Mutations in a minibinder against a YaeQ family protein

The target is a YaeQ family protein from Pseudomonadota.

Target sequence: MALKATIYKATVNVADLDRNQFMDATLTLARHPSETQERMMLRLLAWIKYADERLQFSRGLSAEDEPEAWRHNDHMGIDLWIELGLPDERRIKKACTQAKEVALFTYNSRSAQIWWQQNQSKLATYNNLSIWYLDDDQLAKLSDFAARTMTLQATIQEGAIWLSDAQNNLEIHLTTWQQPA

Starting binder sequence: MDLDTTNPSPQERRVLRHYGFAIATFEQARDGRDRRFFARVLRRFREIYRQMRAEHAAAERRRRR

Here is the predicted structure of the unmutated complex.
């Protein structure tokens, strides 16, 4: 039975020097009781990495056929599909068929390594799929930023994400498991 | 190298604000790795901003013809 979501607000200032993009946004994150703070913060990190004025969180865990976040083009097509977790290959195939690009963020270090071993060769055939991995230690440190109201600065260069607020900073290194061909 | 900060566009102003945050972070860094990372960040900011200024100047020339 679904319970009431907890609403978080994040003001994010993103300087993405890998894409030459500078963006300031205020985001609302609805966290359902079935979603951990770690997963919510990974959603936010994924948004920051792919920051774009048209990138929107979707219903996520509340909607089986929707991603965590997506960006639509001017013709209602899907340019970017952001996925979190360890989906089976059928779900990844569906996402890669429906969207121009798919970005998957994996976590839960032991489970993710097993999942990767089982799926790596099949997933290599998708030429529009990026797979990022965030280890448990970094995810725990990222989740320490979680608060009902967050103000975050993010600097992205050479694949690293430097994240800070008034009290904390963290240099985040996503592991690249796969890049588009 | 000094940046030309005269009459910045709204987009150029945003980049300059982020550059200011990066300078502060660089000056406050106590870890050599963090300091080297932000030294590269500052260099990249200057490259991007100079390109924006060049594009701004080119757009001004096209309008005047």
């Amino acid at each position: 039975m679904a319970l009431k979501a907890t609403i978080y607000k994040a003001t994010v200032n993103v300087a993405d020097l890998d894409r030459n993009q500078f963006m300031d946004a205020t985001l609302t994150l609805a966290r359902h009781p079935s979603e951990t703070q770690e997963r919510m913060m990974l959603r936010l990190l994924a948004w920051i990495k792919y920051a774009d004025e048209r990138l929107q969180f979707s219903r996520g865990l509340s909607a089986e056929d929707e991603p965590e976040a997506w960006r639509h083009n001017d013709h209602m097509g899907i340019d970017l599909w952001i996925e979190l977790g360890l989906p089976d290959e059928r779900r990844i195939k569906k996402a890669c068929t429906q969207a121009k690009e798919v970005a998957l963020f994996t976590y839960n270090s032991r489970s993710a390594q097993i999942w990767w071993q089982q799926n790596q060769s099949k997933l290599a055939t998708y030429n529009n799929l990026s797979i990022w991995y965030l280890d448990d230690d970094q995810l725990a440190k990222l989740s320490d930023f979680a608060a009902r109201t967050m103000t975050l600065q993010a600097t992205i260069q050479e694949g690293a994400i430097w994240l800070s607020d008034a009290q904390n900073n963290l240099e985040i290194h996503l592991t690249t498991w796969q890049q588009p061909a | 190298m000094d940046l030309d900060t005269t009459n910045p566009s709204p987009q150029e102003r945003r980049v300059l604000r982020h550059y200011g945050f990066a300078i502060a972070t660089f000056e406050q860094a106590r870890d050599g790795r963090d300091r080297r990372f932000f030294a590269r960040v500052l260099r990249r900011f200057r490259e991007i901003y100079r390109q924006m200024r060049a594009e701004h100047a080119a757009a001004e020339r096209r309008r005047r013809r």

All structures and binding effects described here are computed, not measured.

1. Mutating binder arginine 14 to lysine and phenylalanine 21 to methionine is predicted to be helpful. In the first helix, Lys14 still rests on target Phe22 but lacks the arginine's hydrogen bond to that residue's backbone and its salt bridge with target Asp24. Flexible Met21 reaches target Asn13 and Gln153, where phenylalanine had no lasting contact, which may explain the gain. Both mutations are carried forward.

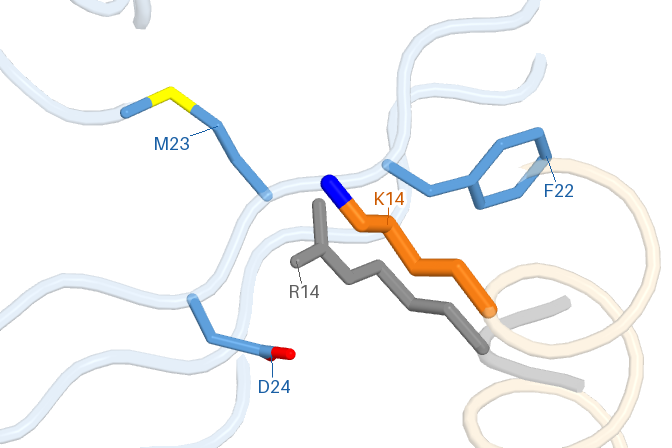
Arginine 14 to lysine near target Phe22 and Asp24, with the old side chain gray, the new one orange and target residues blue. In every panel, a dashed line is a polar contact in that particular model; the text goes by what most predictions agree on, which may be fewer bonds.

2. With lysine 14 to tyrosine and phenylalanine 37 to histidine, predicted affinity falls sharply below that of the best design so far. Binder Lys14 lay against target Phe22, and Phe37, in the second helix, against target Ala160 and Trp162. A more polar ring may suit that patch poorly, but the variant cannot be placed reliably on the target, so the cause is unresolved.

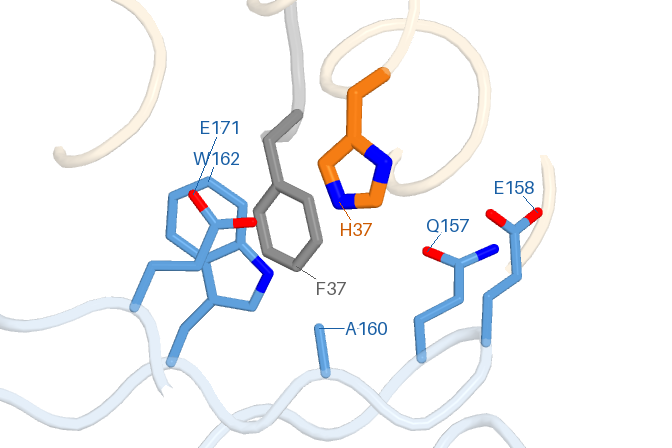
Phenylalanine 37 to histidine near target Gln157, Ala160 and Trp162.

3. The design carrying arginine 17 to tyrosine and phenylalanine 38 to methionine is predicted to bind much worse. Uncharged binder Tyr17 gives up a salt bridge with target Asp24 and only grazes it and Asn13. Binder Met38 keeps target Trp162 but loses Thr155. Either loss could be responsible.

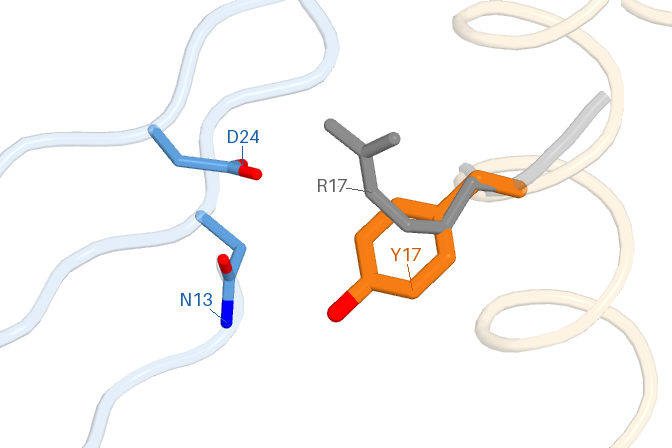
Arginine 17 to tyrosine near target Asn13 and Asp24.

4. Lysine 14 to arginine with arginine 64 to glycine leaves computed binding about level. Binder Arg14 regains its bonds to the target's Phe22 backbone and Asp24, while position 64 stays clear of the interface. Those bonds apparently add little, which points to Met21 as the useful mutation in design 1. Neither mutation is kept.

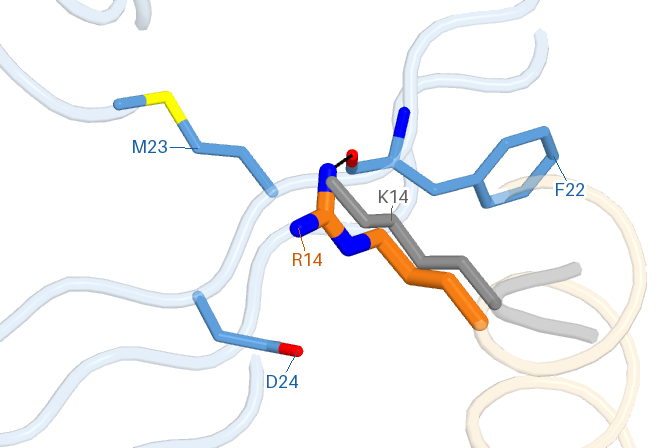
Lysine 14 to arginine near target Phe22 and Asp24.

5. Histidine 18 to lysine with isoleucine 48 to glutamate is predicted to be very harmful. Binder His18 covered target Asn13, Val14, Ala15 and Phe22 and hydrogen-bonded to Asp24; binder Ile48 lay on target Leu17, Asn20 and Phe22. Charges probably fit this largely nonpolar surface badly, although no dependable binding arrangement emerges to check that.

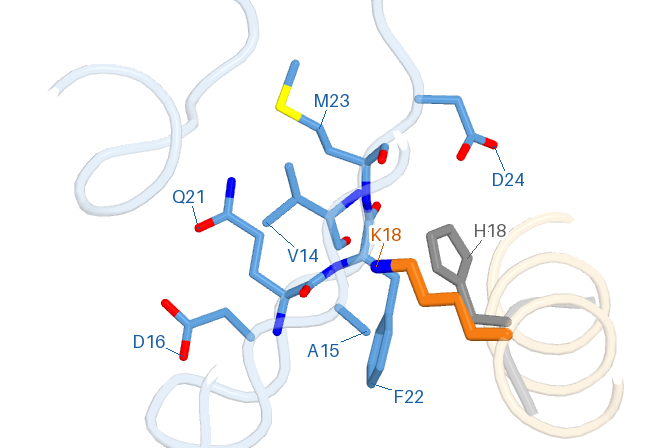
Histidine 18 to lysine, superimposed on the earlier design's pose, near target Val14, Ala15, Phe22 and Asp24.

6. Predicted affinity rises with threonine 25 to leucine and arginine 33 to histidine. Binder Thr25 rested on target Trp162, whereas Leu25 lightly brushes Gln153, Thr155, Trp162 and Ser164. Binder His33 hydrogen-bonds to target Glu171, where Arg33 had no persistent contact in the best design so far. The bond or the greasier side chain could account for the gain, and both mutations are retained.

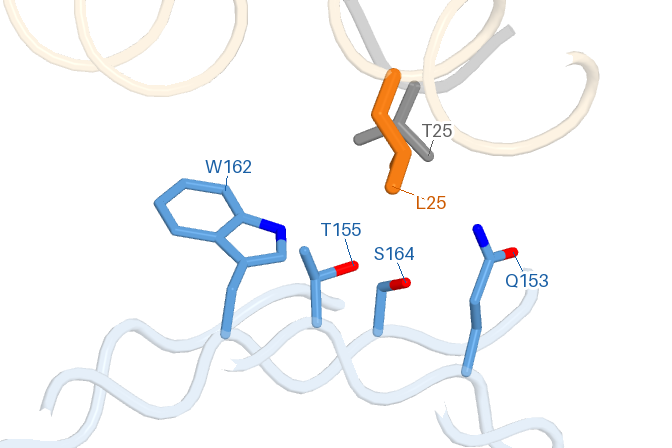
Threonine 25 to leucine near target Gln153, Thr155, Trp162 and Ser164.

7. Computed binding goes down with phenylalanine 38 to isoleucine and valine 41 to threonine. Binder Ile38 loses target Thr155 and scarcely reaches Trp162. Binder Thr41 keeps target Leu17 and also loses Thr155, while it and the backbone of binder Phe37 gain hydrogen bonds to target Gln157. These bonds seemingly cannot replace the lost packing.

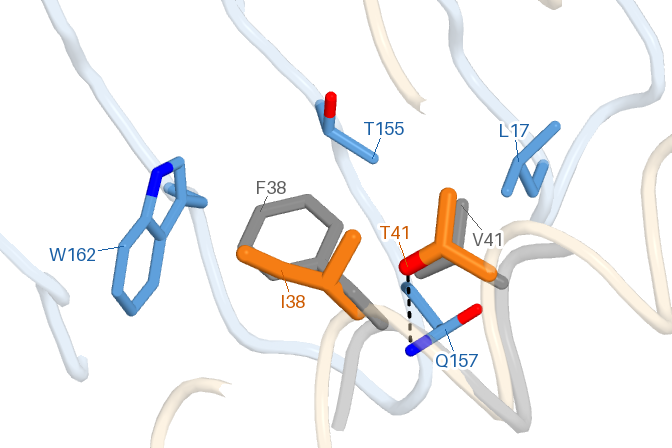
Valine 41 to threonine and phenylalanine 38 to isoleucine near target Leu17, Thr155, Gln157 and Trp162.

8. For histidine 33 to phenylalanine with phenylalanine 45 to leucine, predicted affinity is much lower. Binder Phe33 touches target Glu171 but cannot hydrogen-bond to its carboxylate. The smaller binder Leu45 holds target Leu17 and Phe22 but no longer reaches Ala15. Binder Met21 also loses target Asn13, and Phe38 loses target Thr155.

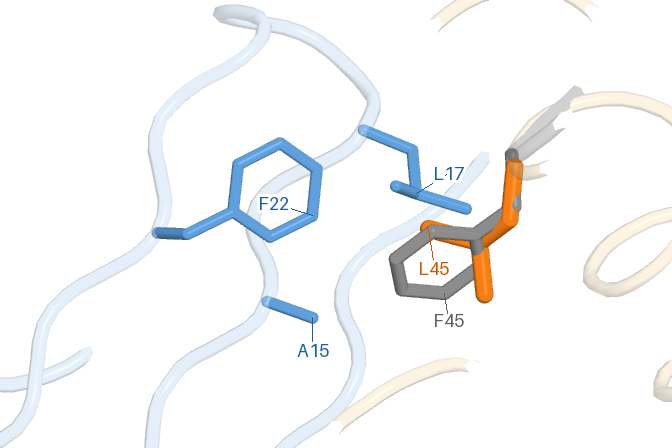
Phenylalanine 45 to leucine near target Ala15, Leu17 and Phe22.

9. Valine 15 to asparagine with phenylalanine 45 to leucine is predicted to be harmless, but brings no gain and is not kept. Binder Asn15 sits on target Phe22 as valine did, and Leu45 again misses target Ala15. Binder His18 loses its bond to target Asp24, while binder Gln11 gains one to the target's Phe22 backbone. Since Leu45 is tolerated here, Phe33 is the likelier problem in design 8.

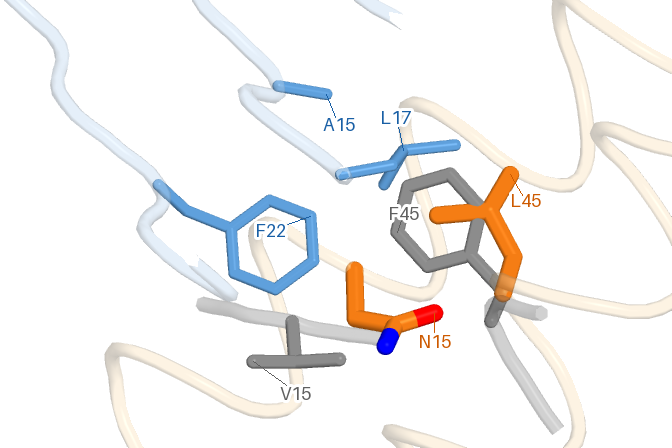
Phenylalanine 45 to leucine and valine 15 to asparagine near target Ala15, Leu17 and Phe22.

10. Phenylalanine 37 to glutamate with arginine 44 to glutamate sends computed binding down steeply. Binder Glu37 keeps target Trp162, loses Ala160 and brings a negative charge close to Glu171. Binder Glu44 stays on target Leu17 and adds a hydrogen bond to Gln157. Repulsion from this acidic part of the target is a plausible cause.

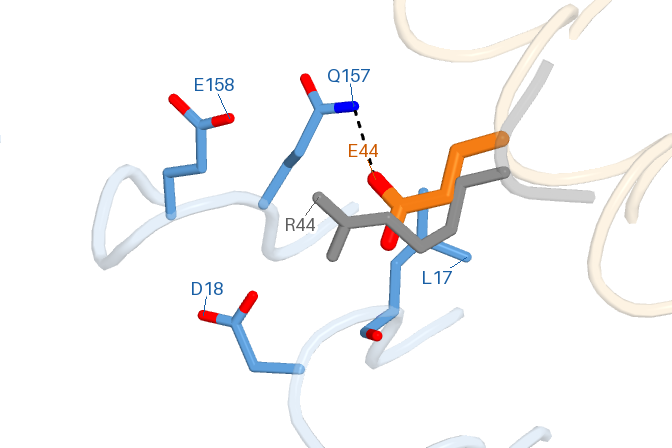
Arginine 44 to glutamate near target Leu17, Asp18, Gln157 and Glu158.

11. With glutamine 28 to arginine and aspartate 34 to alanine, the binder is predicted to bind better. Binder Gln28 had no regular partner, but the longer Arg28 hydrogen-bonds to the backbone of target loop residues Asp165, Ala166 and Asn168. Binder Ala34 keeps the contact with target Trp162 and removes a negative charge near Glu171, and binder His33 now also meets that tryptophan. Either mutation may contribute, and this becomes the best design so far.

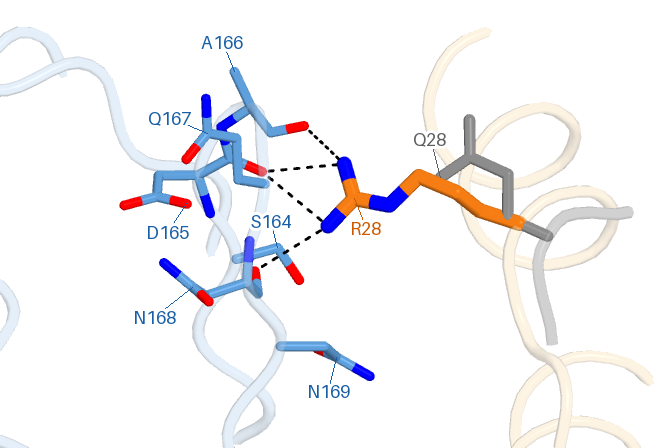
Glutamine 28 to arginine near target Asp165, Ala166 and Asn168.

12. Predicted affinity falls greatly with arginine 44 to asparagine and phenylalanine 45 to arginine. Binder Arg44 touched target Leu17 and hydrogen-bonded to Asn20, and binder Phe45 covered target Ala15, Leu17 and Phe22. A charge on that hydrophobic patch is probably costly, though the variant's placement is too uncertain to tell.

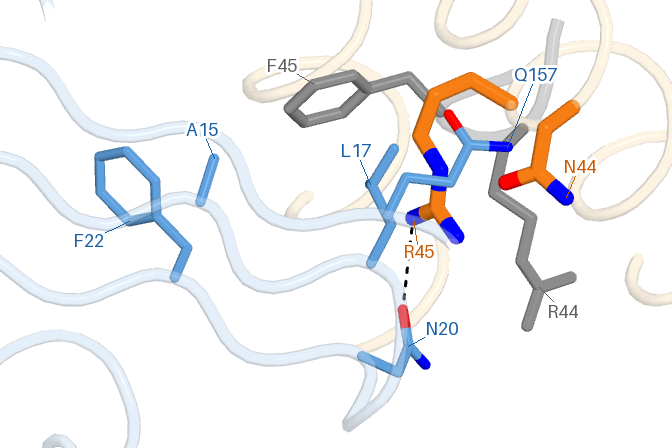
Phenylalanine 45 to arginine and arginine 44 to asparagine near target Ala15, Leu17, Asn20 and Phe22.

13. Arginine 17 to tyrosine and phenylalanine 38 to methionine, now made in design 11, are again predicted to be very harmful. The salt bridge to target Asp24 and the packing on target Thr155 disappear as before, and binder Arg28 loses its bonds to target Ala166 and Asn168. The intervening gains do not rescue this pair.

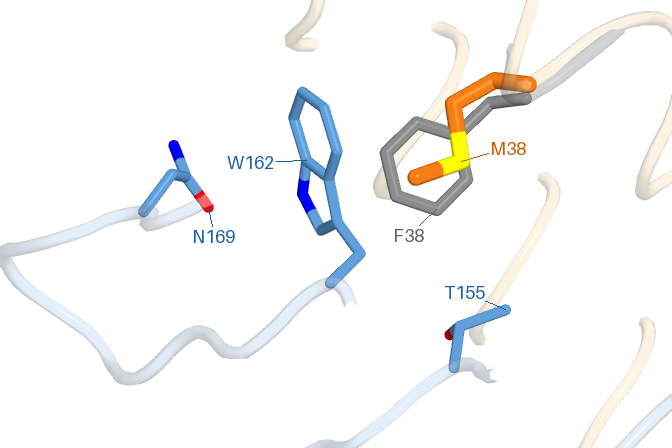
Phenylalanine 38 to methionine near target Thr155 and Trp162.

14. With lysine 14 to arginine and histidine 18 to phenylalanine, predicted affinity is essentially unchanged. Binder Arg14 adds a hydrogen bond to the target's Phe22 backbone. Binder Phe18 cannot hydrogen-bond to target Asp24 but spreads over it and Asn13, Val14, Ala15, Phe22 and Met23. Broader ring contact may offset the missing bond. Design 11 remains the best design so far.

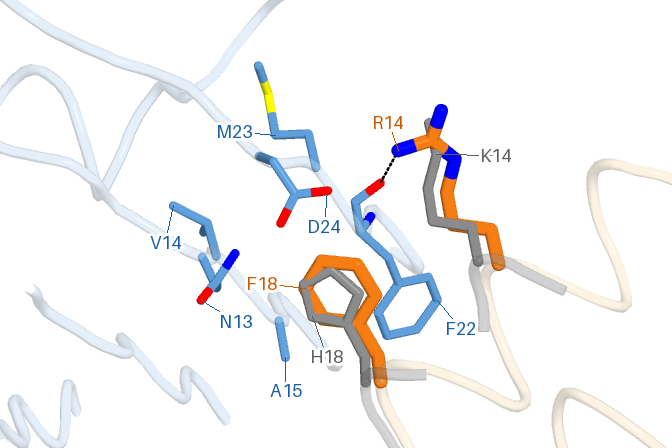
Histidine 18 to phenylalanine and lysine 14 to arginine near target Asn13, Ala15, Phe22 and Asp24.

15. Arginine 40 to tryptophan with phenylalanine 45 to leucine is predicted to bind worse. Binder Trp40 trades a salt bridge with target Glu158 for packing on Gln157. Binder Leu45 retains only target Phe22, losing Ala15 and Leu17. Given design 9, the missing salt bridge is a reasonable suspect, although the thinner packing may also matter.

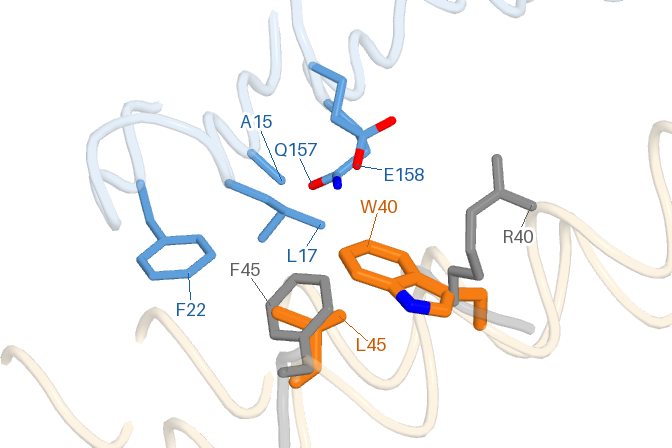
Phenylalanine 45 to leucine and arginine 40 to tryptophan near target Leu17, Phe22, Gln157 and Glu158.

16. Computed binding goes down markedly with histidine 18 to isoleucine and leucine 25 to threonine. Binder Ile18 makes broad contact and a backbone hydrogen bond with target Asn13, but loses target Val14 and the bond to Asp24. Binder Thr25, like leucine, only skims the target, while binder Arg28 loses its bonds to the target loop. That indirect loss, or the absence of a ring at 18, may explain the drop.

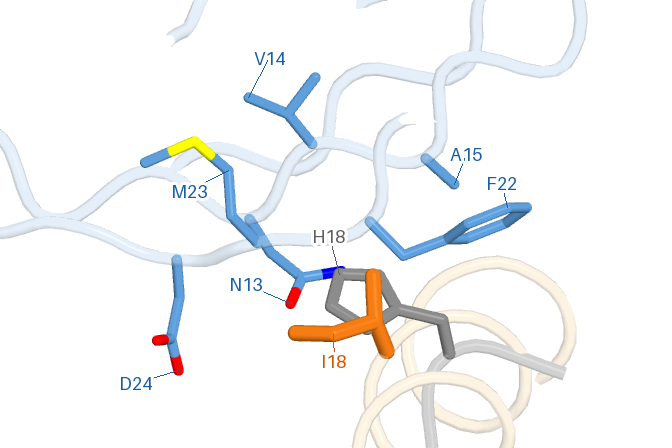
Histidine 18 to isoleucine near target Asn13, Val14, Phe22 and Asp24.

Design 11 is the best overall. It has a confidently modelled interface and is predicted to bind far better than the starting binder.

Final binder sequence: MDLDTTNPSPQERKVLRHYGMAIALFERARDGHARRFFARVLRRFREIYRQMRAEHAAAERRRRR

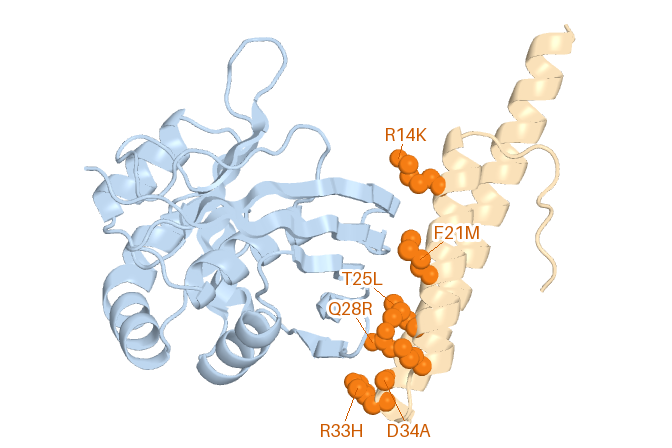
The final complex, with the target pale blue, the binder pale orange and side chains that differ from the start as orange spheres.

The predictions favor covering two patches on the target's strands, although paired mutations leave individual contributions uncertain. Around target Ala15, Leu17 and Phe22, they favor a ring at binder position 18 (histidine or phenylalanine) and nonpolar residues at 41, 45 and 48, with leucine sometimes tolerated at 45. Around target Thr155 and Trp162, they favor phenylalanines at binder positions 37 and 38 and a small uncharged residue at 34. Binder Met21, touching target Asn13 and Gln153, and the lightly contacting Leu25 lie between these patches.

At the edges, the favored pairings are binder Arg17 with target Asp24, binder Arg40 with target Glu158, binder His33 with target Glu171, and binder Arg28 with the backbone of the target's Asp165 to Asn168 loop. Binder position 14 accepts lysine or arginine. The predictions argue against charges at binder positions 18, 45 and 48, acidic residues near target Glu171, replacing Phe38 with a nonaromatic side chain, and exchanging the edge residues' polar bonds for aromatic packing.